Side-chain variation in an antibody Fv directed at a LytTR-type domain

The target is an HTH LytTR-type domain-containing protein from the Terrabacteria group.

Target sequence: MVEAYDPQEAQQAALPFKIPVRLEGKVALINPADILFADAEEGRAFLQTYEGRLPTQFTLAELEERLARSGFFRAHRSYLVNLQHVKEVIPYTRNSFSLRLDDAENTEIPLSKSAAGELRALLGY

Starting Fv, with heavy and light chains each numbered sequentially: VH: EVQLVQSGAEVKKPGASVKVSCKASGYTFTDNEMHWVRQAPGQGLEWIGGIDPGDGEAFYRRKFQGRVTMTADTSTSTVYMELSSLRSEDTAVYYCAREDFDDHSFDYWGQGTLVTVSS VL: DVQVTQSPSSLSASVGDRVTITCRSSESPTPRSRIQPVSWYLHKPGKAPQLLIYEVSHRASGVPDRFSGSGSGTDFTLTISSLQPEDFATYYCQQHLGDPYTFGQGTKVEIK

This is the structural model for those sequences.
């Protein structure tokens, strides 16, 4: 007996993995590995990918939950960073640090004081 | 509610010292640096320095180095600023201000303490 | 030290006017960072300063949407889209990058 395919189960299995983004009449499913960081800017949440900057229908908190198992870290109230793309922790202000990404522009994302302690514990440095 | 409540006005003679307190409530005291800013009559805001109450480490603007001492008492959630060798130009309103740990802005301020230095 | 210069030093305006205040830093506080540590404060005599804008363009909690901030590099602006009676005050910008943190000289906004 051939077991019936359930598209609802397959769709649910994909949700914690990819981020749906509405673009020009379609829904693009974004692989977390292609996301450098997510941010909130002027009342909108965006994904920064290698191919461009994408608006989303999510809040940063919702993205944080969806990307929790994909190596993303809430570095700042306005930034959710893919730790797989962080290459350095560097000075930012007198008493704080930034995360330098491994993208072509060497983007620097601020690391809040509270998040710095959590990151240090998480990474063991 | 975050609140910063400062000690009352002081009148001092030149050469004396003053110690101003700032009692914090409504948040975890050791999570945020506390800074001191003053405004002399007719002047703008001037940053003096600050302290991290988590480790007690203080840092001062070069102009005040050697005359200012900042301390924190975690048991009372209170920061102190002591300014010594007072001169008439130290007459100002002194504010404590909390630094937000994410964006580093001064998001909450004390009510101010007038320090008057006169002979 | 990073110097921060405001202009104008004072201005006169009427309720309902659009007001723009500029702040210039002697060097970019964070030339590669996506966030720059620049804040704006409102100060009235006899009261504590009040945070309006942090990180160039983000309004602090409870700040009306008529206040907006913008800028990049060395040039930053605070805009009040429609001045209200409670907005007559002195405004300060501040940079937080290095030691020392520095305030602009202030801009006094007076009723015409």
């Amino acid at each position: 007996m051939v077991e019936a395919y359930d598209p609802q189960e397959a769709q649910q299995a994909a949700l914690p993995f990819k981020i749906p983004v509405r673009l020009e009449g379609k829904v693009a499913l974004i692989n977390p590995a292609d996301i450098l960081f997510a941010d909130a800017e002027e009342g909108r949440a965006f994904l920064q990918t290698y191919e461009g900057r994408l608006p989303t229908q999510f809040t940063l908190a919702e993205l944080e939950e969806r990307l929790a198992r994909s190596g993303f870290f809430r570095a700042h109230r306005s930034y959710l960073v893919n730790l797989q793309h962080v290459k350095e922790v560097i000075p930012y202000t007198r008493n704080s640090f930034s995360l330098r990404l491994d993208d072509a522009e060497n983007t620097e994302i601020p690391l809040s004081k509270s998040a710095a302690g959590e990151l240090r514990a998480l990474l063991g440095y | 509610e975050v609140q910063l409540v400062q000690s009352g006005a002081e009148v001092k003679k030149p050469g004396a010292s003053v110690k101003v307190s700032c009692k914090a409530s409504g948040y975890t005291f050791t999570d945020n640096e506390m800074h001191w800013v003053r405004q002399a009559p007719g002047q703008g805001l001037e940053w003096i320095g600050g302290i991290d109450p988590g480790d007690g480490e203080a840092f001062y603007r070069r102009k005040f180095q050697g005359r200012v001492t900042m301390t924190a008492d975690t048991s009372t959630s209170t920061v102190y600023m002591e300014l010594s060798s007072l001169r008439s130009e130290d007459t100002a309103v002194y504010y404590c201000a909390r630094e937000d740990f994410d964006d580093h802005s001064f998001d909450y301020w004390g009510q101010g303490t007038l320090v008057t230095v006169s002979s | 030290d990073v110097q921060v210069t405001q202009s104008p030093s004072s201005l006169s305006a009427s309720v309902g006017d659009r007001v723009t205040i500029t702040c210039r830093s002697s060097e970019s506080p964070t030339p590669r960072s996506r966030i720059q540590p620049v804040s704006w404060y409102l100060h009235k005599p006899g009261k504590a300063p009040q945070l309006l804008i942090y990180e160039v363009s983000h309004r602090a909690s409870g700040v009306p949407d008529r206040f907006s901030g913008s800028g990049s590099g060395t040039d930053f602006t605070l805009t009040i889209s429609s001045l209200q009676p409670e907005d007559f005050a002195t405004y300060y910008c501040q940079q937080h990058l290095g030691d020392p943190y520095t305030f602009g000289q202030g801009t006094k906004v007076e009723i015409k």

None of these binders has been made or assayed; all structures and binding effects are predictions.

(1) The first variant, heavy D102N, is compared with the starting design, which is the reference until a better variant replaces it. In CDR-H3, heavy Asp102 forms a salt bridge with target Arg77, a hydrogen bond to target Ser112 and a backbone hydrogen bond to target His76. The change is predicted to be tolerated, with no clear gain, and is not carried forward. Asparagine gives up the salt bridge and the Ser112 contact but keeps the backbone bond and still lies against Arg77, suggesting that fit matters more here than charge.

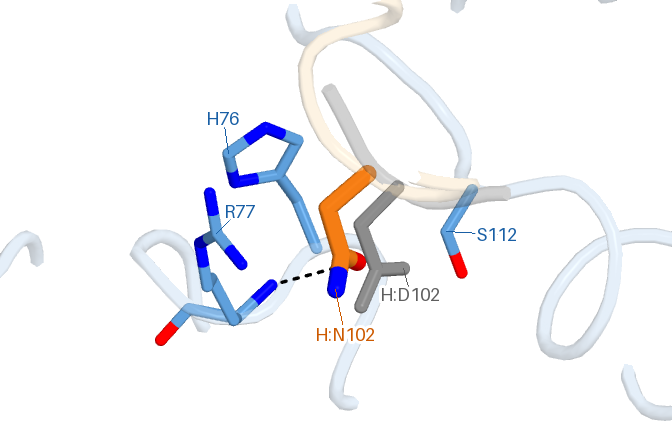
Heavy D102N, with the old side chain in gray, the new one in orange and target His76, Arg77 and Ser112 in blue. These views use one predicted model apiece and draw its polar contacts as dashes; the text follows the consensus of the predictions, so the two can differ.

(2) Heavy H104Y + light I35F alters two loops. Heavy His104, in CDR-H3, hydrogen-bonds to target Ser96, while light Ile35, in CDR-L1, rests against target His76, Tyr79 and Pro110 and bonds through its backbone to target Tyr92. Together the changes are predicted to be tolerated, and the reference stays. The new tyrosine touches Ser96 without a hydrogen bond, and the phenylalanine meets Tyr92 and Pro110. Aromatic packing may offset the lost contacts, although the two effects cannot be separated.

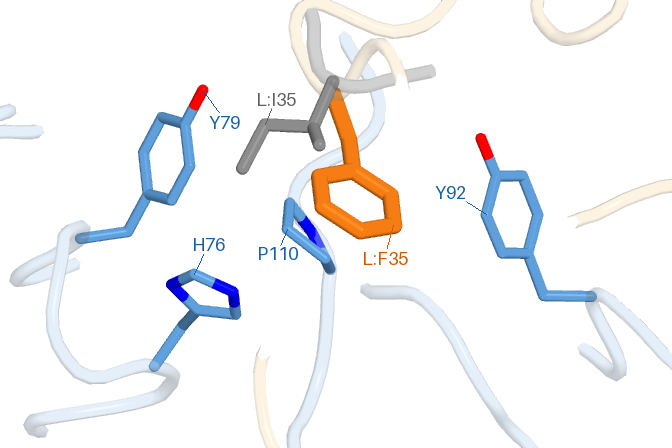
Light I35F beside target His76, Tyr79, Tyr92 and Pro110.

(3) Heavy F59E places an acid in CDR-H2, where the phenylalanine lies against target Arg94. Predicted binding is essentially unchanged, so the change is tolerated but not retained. Glutamate preserves the packing and adds a salt bridge to Arg94, while heavy His104 reaches target Tyr92 and light Tyr101 reaches Arg94. The ion pair may only repay the cost of losing the ring and stripping water from the charges.

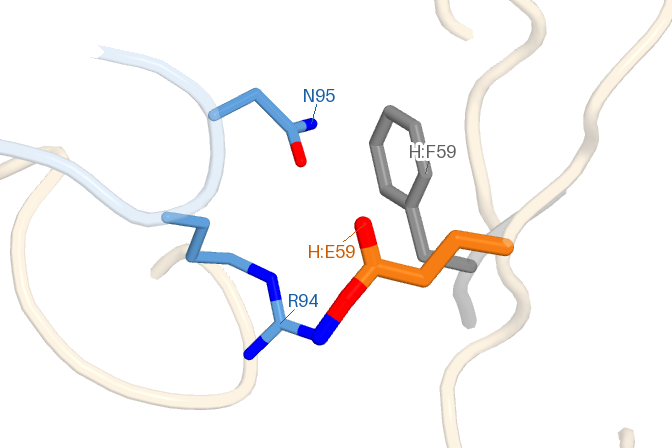
Heavy F59E with target Arg94 and Asn95.

(4) Heavy D102F puts an aromatic ring in place of the aspartate that engages target His76, Arg77 and Ser112. This is predicted to be damaging, and the reference is kept. The variant cannot be placed reliably on the target, so its contacts are unknown. Since asparagine is accepted here, bulk or lost polarity is a likelier cause than lost charge.

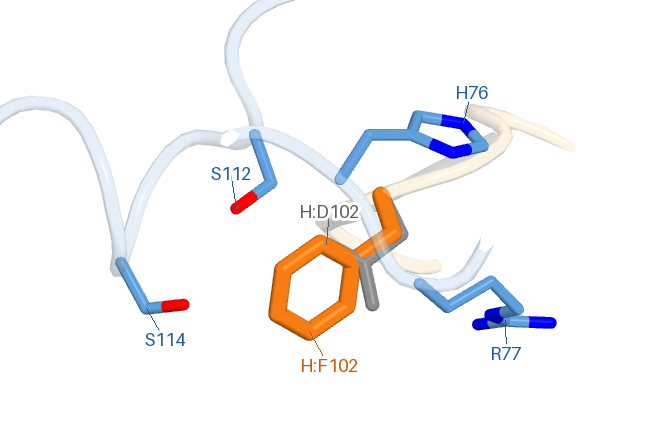
Heavy D102F, superimposed on the reference pose, with target His76, Arg77, Ser112 and Ser114.

(5) Light P37I replaces a CDR-L1 proline that sits against target Tyr92. The change is predicted to be tolerated and is not adopted. Isoleucine makes no lasting target contact, and light Thr30 also leaves Tyr92, but light Ile35 trades its packing on target Tyr79 for Tyr92. Neighbouring residues thus seem able to substitute for one another around this ring.

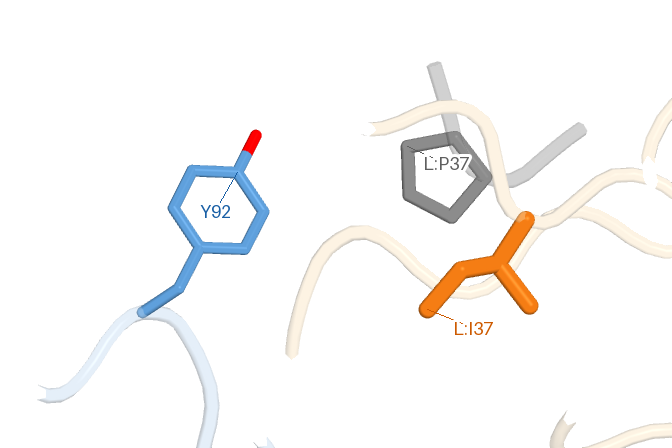
Light P37I and target Tyr92.

(6) Light T30D introduces a negative charge into CDR-L1, at a threonine that touches target Tyr92. It is predicted to be strongly advantageous, and the variant becomes the reference. The aspartate forms a salt bridge with target Arg100, despite lying near target Glu108. Light Ser33 gains a hydrogen bond and packing with Glu108, and light Ile35 now rests on Tyr92, although heavy His104 loses its bond to target Ser96. The acid probably helps both by pairing with Arg100, which also has the positive light Arg32 nearby, and by seating the loop better.

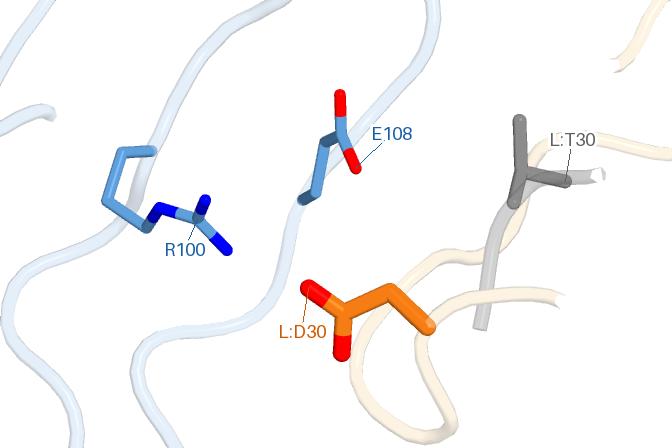
Light T30D with target Arg100 and Glu108, the earlier binder superimposed on the new pose.

(7) Light S33K lengthens and charges the CDR-L1 residue that now hydrogen-bonds to target Glu108. The prediction is that this is severely damaging, so serine stays. Lysine does form a salt bridge with Glu108 and touches target Tyr92, but CDR-H3 rearranges its contacts: heavy Phe101 loses its backbone bond with target Lys113, and heavy Asp102 exchanges contacts at target His76 and Arg77 for the backbone of target Lys113 and Ser114. A long side chain here may disturb the wider fit by more than one ion pair can repay.

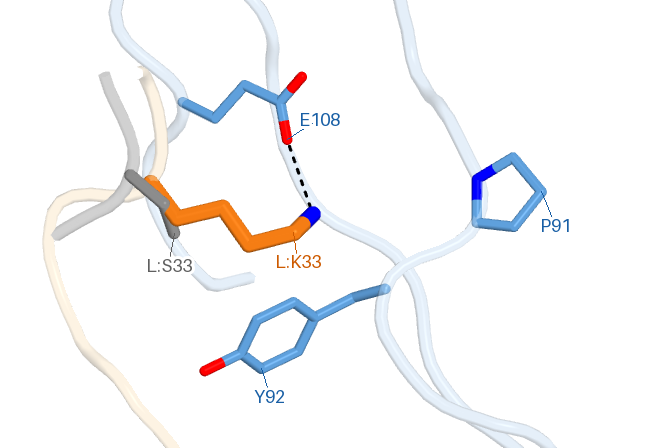
Light S33K among target Pro91, Tyr92 and Glu108.

(8) Heavy E33D shortens by one methylene a CDR-H1 acid that forms a salt bridge with target Arg94 and a hydrogen bond to target Asn95. Predicted to be advantageous, it joins light T30D in the reference. Aspartate keeps the Asn95 bond but pairs with target Lys113 instead. Heavy Asp102 gains a bond to the backbone of target Arg77, while light Asp99 loses its salt bridge with Arg94. The shorter acid appears to suit Lys113, which may be the more useful partner for this position.

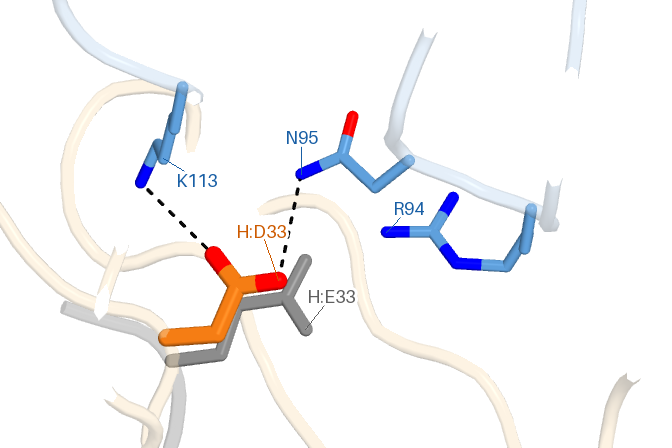
Heavy E33D with target Arg94, Asn95 and Lys113.

(9) Light R34G removes the side chain of a CDR-L1 arginine that lies against target Phe37, Tyr79 and Ile109 and shares a main-chain hydrogen bond with target Glu108. The change is predicted to be highly damaging and is discarded. Glycine holds no stable contact, and light Arg32 also loses its main-chain bond to Glu108. New heavy-chain contacts with target Arg94 and Asn95 do not compensate. Arginine probably supplies a long packing surface, and glycine may also loosen the loop.

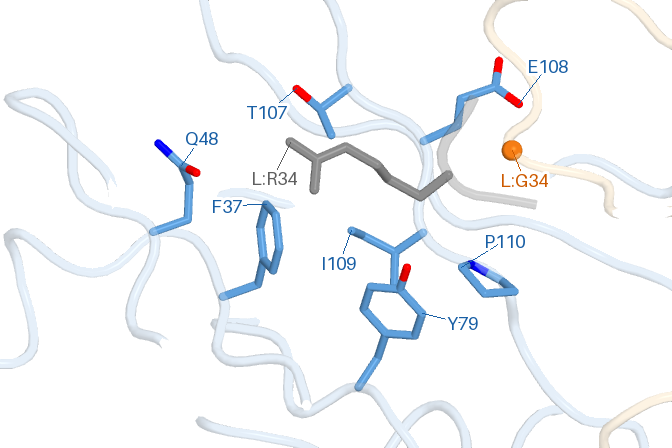
Light R34G with target residues including Phe37, Tyr79, Glu108 and Ile109.

(10) Light I35P + light L97V changes an isoleucine that contacts target Tyr92, Glu108 and Pro110, and a CDR-L3 leucine that only grazes Tyr92. The pair is predicted to be strongly damaging, and neither change is kept. The binder shifts on the target, with proline making only a backbone bond to Tyr92 and valine no persistent contact. CDR-H3 loses bonds to target His76, Arg77 and Lys113. Proline is the likelier cause, since it restricts the backbone and lacks the packing that isoleucine and phenylalanine provide, but it is not examined alone.

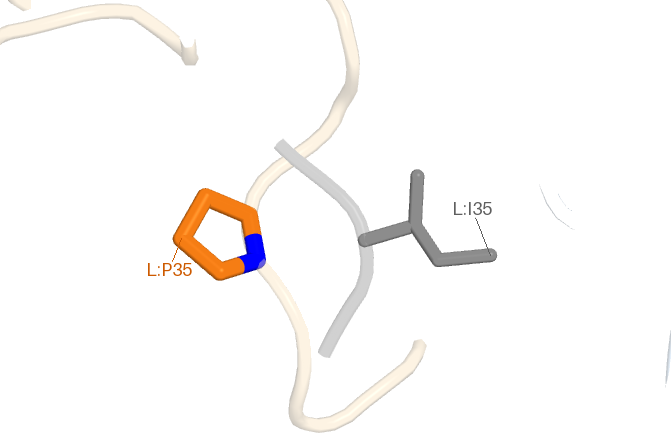
Light I35P, with the earlier binder superimposed on the new pose and no target residue near enough to draw.

(11) Heavy F59D + heavy D103Q replaces the ring against target Arg94 and a CDR-H3 acid paired with target Arg77. This combination is predicted to be very damaging, leaving the reference in place. Heavy Asp59 touches Arg94 without the salt bridge that glutamate makes, and heavy Gln103 scarcely reaches Arg77. CDR-L3 also loses hydrogen bonds to target Thr93 and Arg94. The missing Arg77 ion pair is a plausible cause, though the short acid at heavy position 59 may contribute.

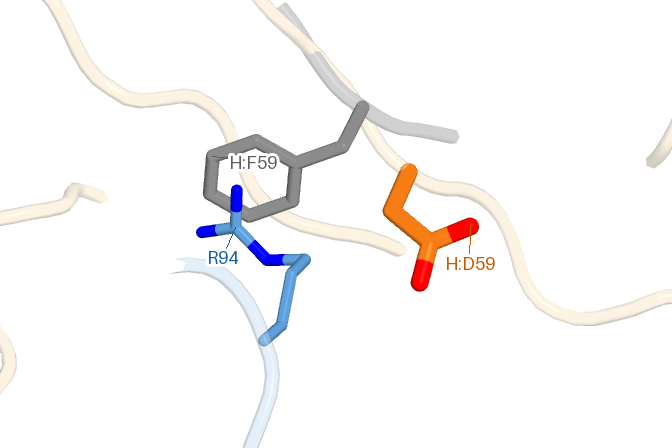
Heavy F59D next to target Arg94.

(12) Heavy F101D + light Y101F changes both third loops. Heavy Phe101 leans on target Lys113 and shares a main-chain bond with it, while light Tyr101 touches and hydrogen-bonds to target Thr93. The variant is predicted to be advantageous, and both changes enter the reference. Aspartate retains the main-chain bond and adds hydrogen bonds to target Ser112 and Ser114, including the backbone of the latter. The light-chain phenylalanine keeps only the packing on Thr93. A carboxylate accepts bonds well from hydroxyls and backbone amides, which may explain the gain, but neither change is isolated.

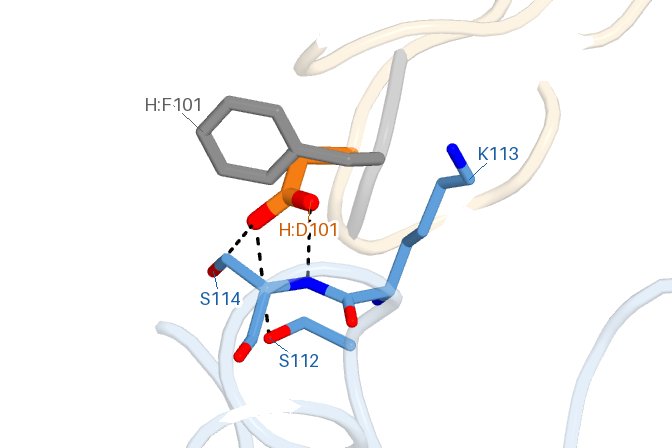
Heavy F101D with target Ser112, Lys113 and Ser114.

(13) Heavy D100N neutralizes another CDR-H3 acid that forms a salt bridge with target Arg77. It is predicted to be tolerated, and the reference is unchanged. Asparagine holds Arg77 through a hydrogen bond, and heavy Asp102 and Asp103 presumably supply enough negative charge around it.

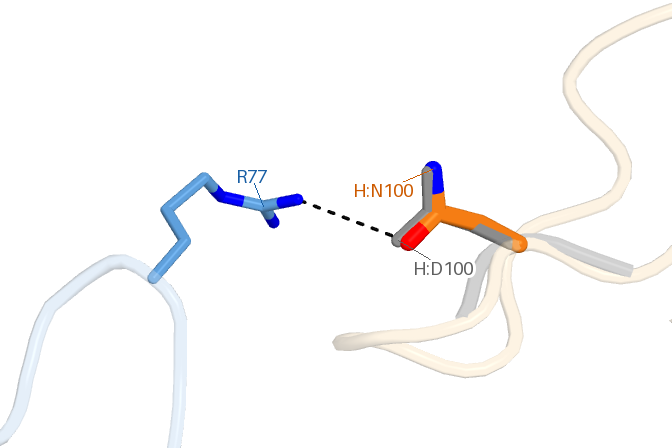
Heavy D100N and target Arg77.

(14) Heavy H104G + light D30N replaces a histidine that brushes target Tyr92 and Ser96, and the aspartate paired with target Arg100. The result is predicted to be severely damaging and is not carried forward. Glycine has no consistent contact, while asparagine loses the salt bridge and bonds to target Glu108. Light Ser33 loses its own Glu108 bond, and heavy Asp102 its backbone bond to target His76. A need for charge at light position 30 would agree with variant 6, although added flexibility in CDR-H3 may share the responsibility.

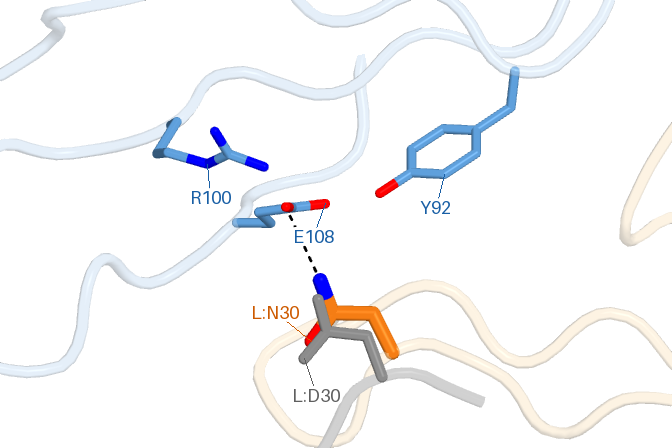
Light D30N with target Tyr92, Arg100 and Glu108.

The best design overall is variant 12, which carries heavy E33D + heavy F101D + light T30D + light Y101F. Its interface is modelled with confidence, and it is predicted to bind far better than the starting Fv.

Final sequence: VH: EVQLVQSGAEVKKPGASVKVSCKASGYTFTDNDMHWVRQAPGQGLEWIGGIDPGDGEAFYRRKFQGRVTMTADTSTSTVYMELSSLRSEDTAVYYCAREDDDDHSFDYWGQGTLVTVSS VL: DVQVTQSPSSLSASVGDRVTITCRSSESPDPRSRIQPVSWYLHKPGKAPQLLIYEVSHRASGVPDRFSGSGSGTDFTLTISSLQPEDFATYYCQQHLGDPFTFGQGTKVEIK

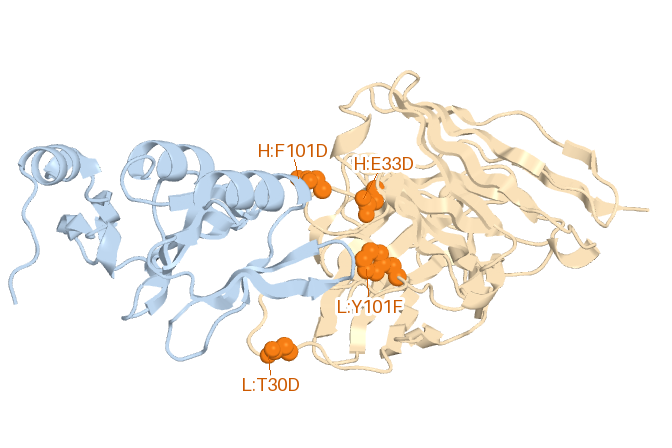
The whole final complex, with the target in pale blue, the binder in pale orange and the side chains that differ from the start as orange spheres.

The predictions favor a binder that offers short acids to the basic and polar residues of this target. The clearest cases are light Asp30, facing target Arg100, and heavy Asp33, which joins heavy Asp52 at target Asn95 and Lys113. Heavy Asp101, beside target Ser112 and Ser114, is favored in combination with light Phe101 on target Thr93. Heavy Asp100, Asp102 and Asp103 surround target Arg77. Either of the first two can become asparagine, whereas the third is best kept acidic, on the evidence of a double change.

The favored CDR-L1 also provides shape, with a small light Ser33 at target Glu108, a long light Arg34 against target Phe37, Tyr79 and Ile109, and a hydrophobic residue at light position 35 against target Tyr92 and Pro110. There is some latitude at light position 37, which accepts isoleucine, and heavy position 59, which accepts glutamate. The predictions disfavor phenylalanine at heavy position 102, lysine at light position 33, glycine at light position 34 and, less certainly, proline at light position 35. An added salt bridge does not by itself improve predicted binding, and must be weighed against the contacts it displaces.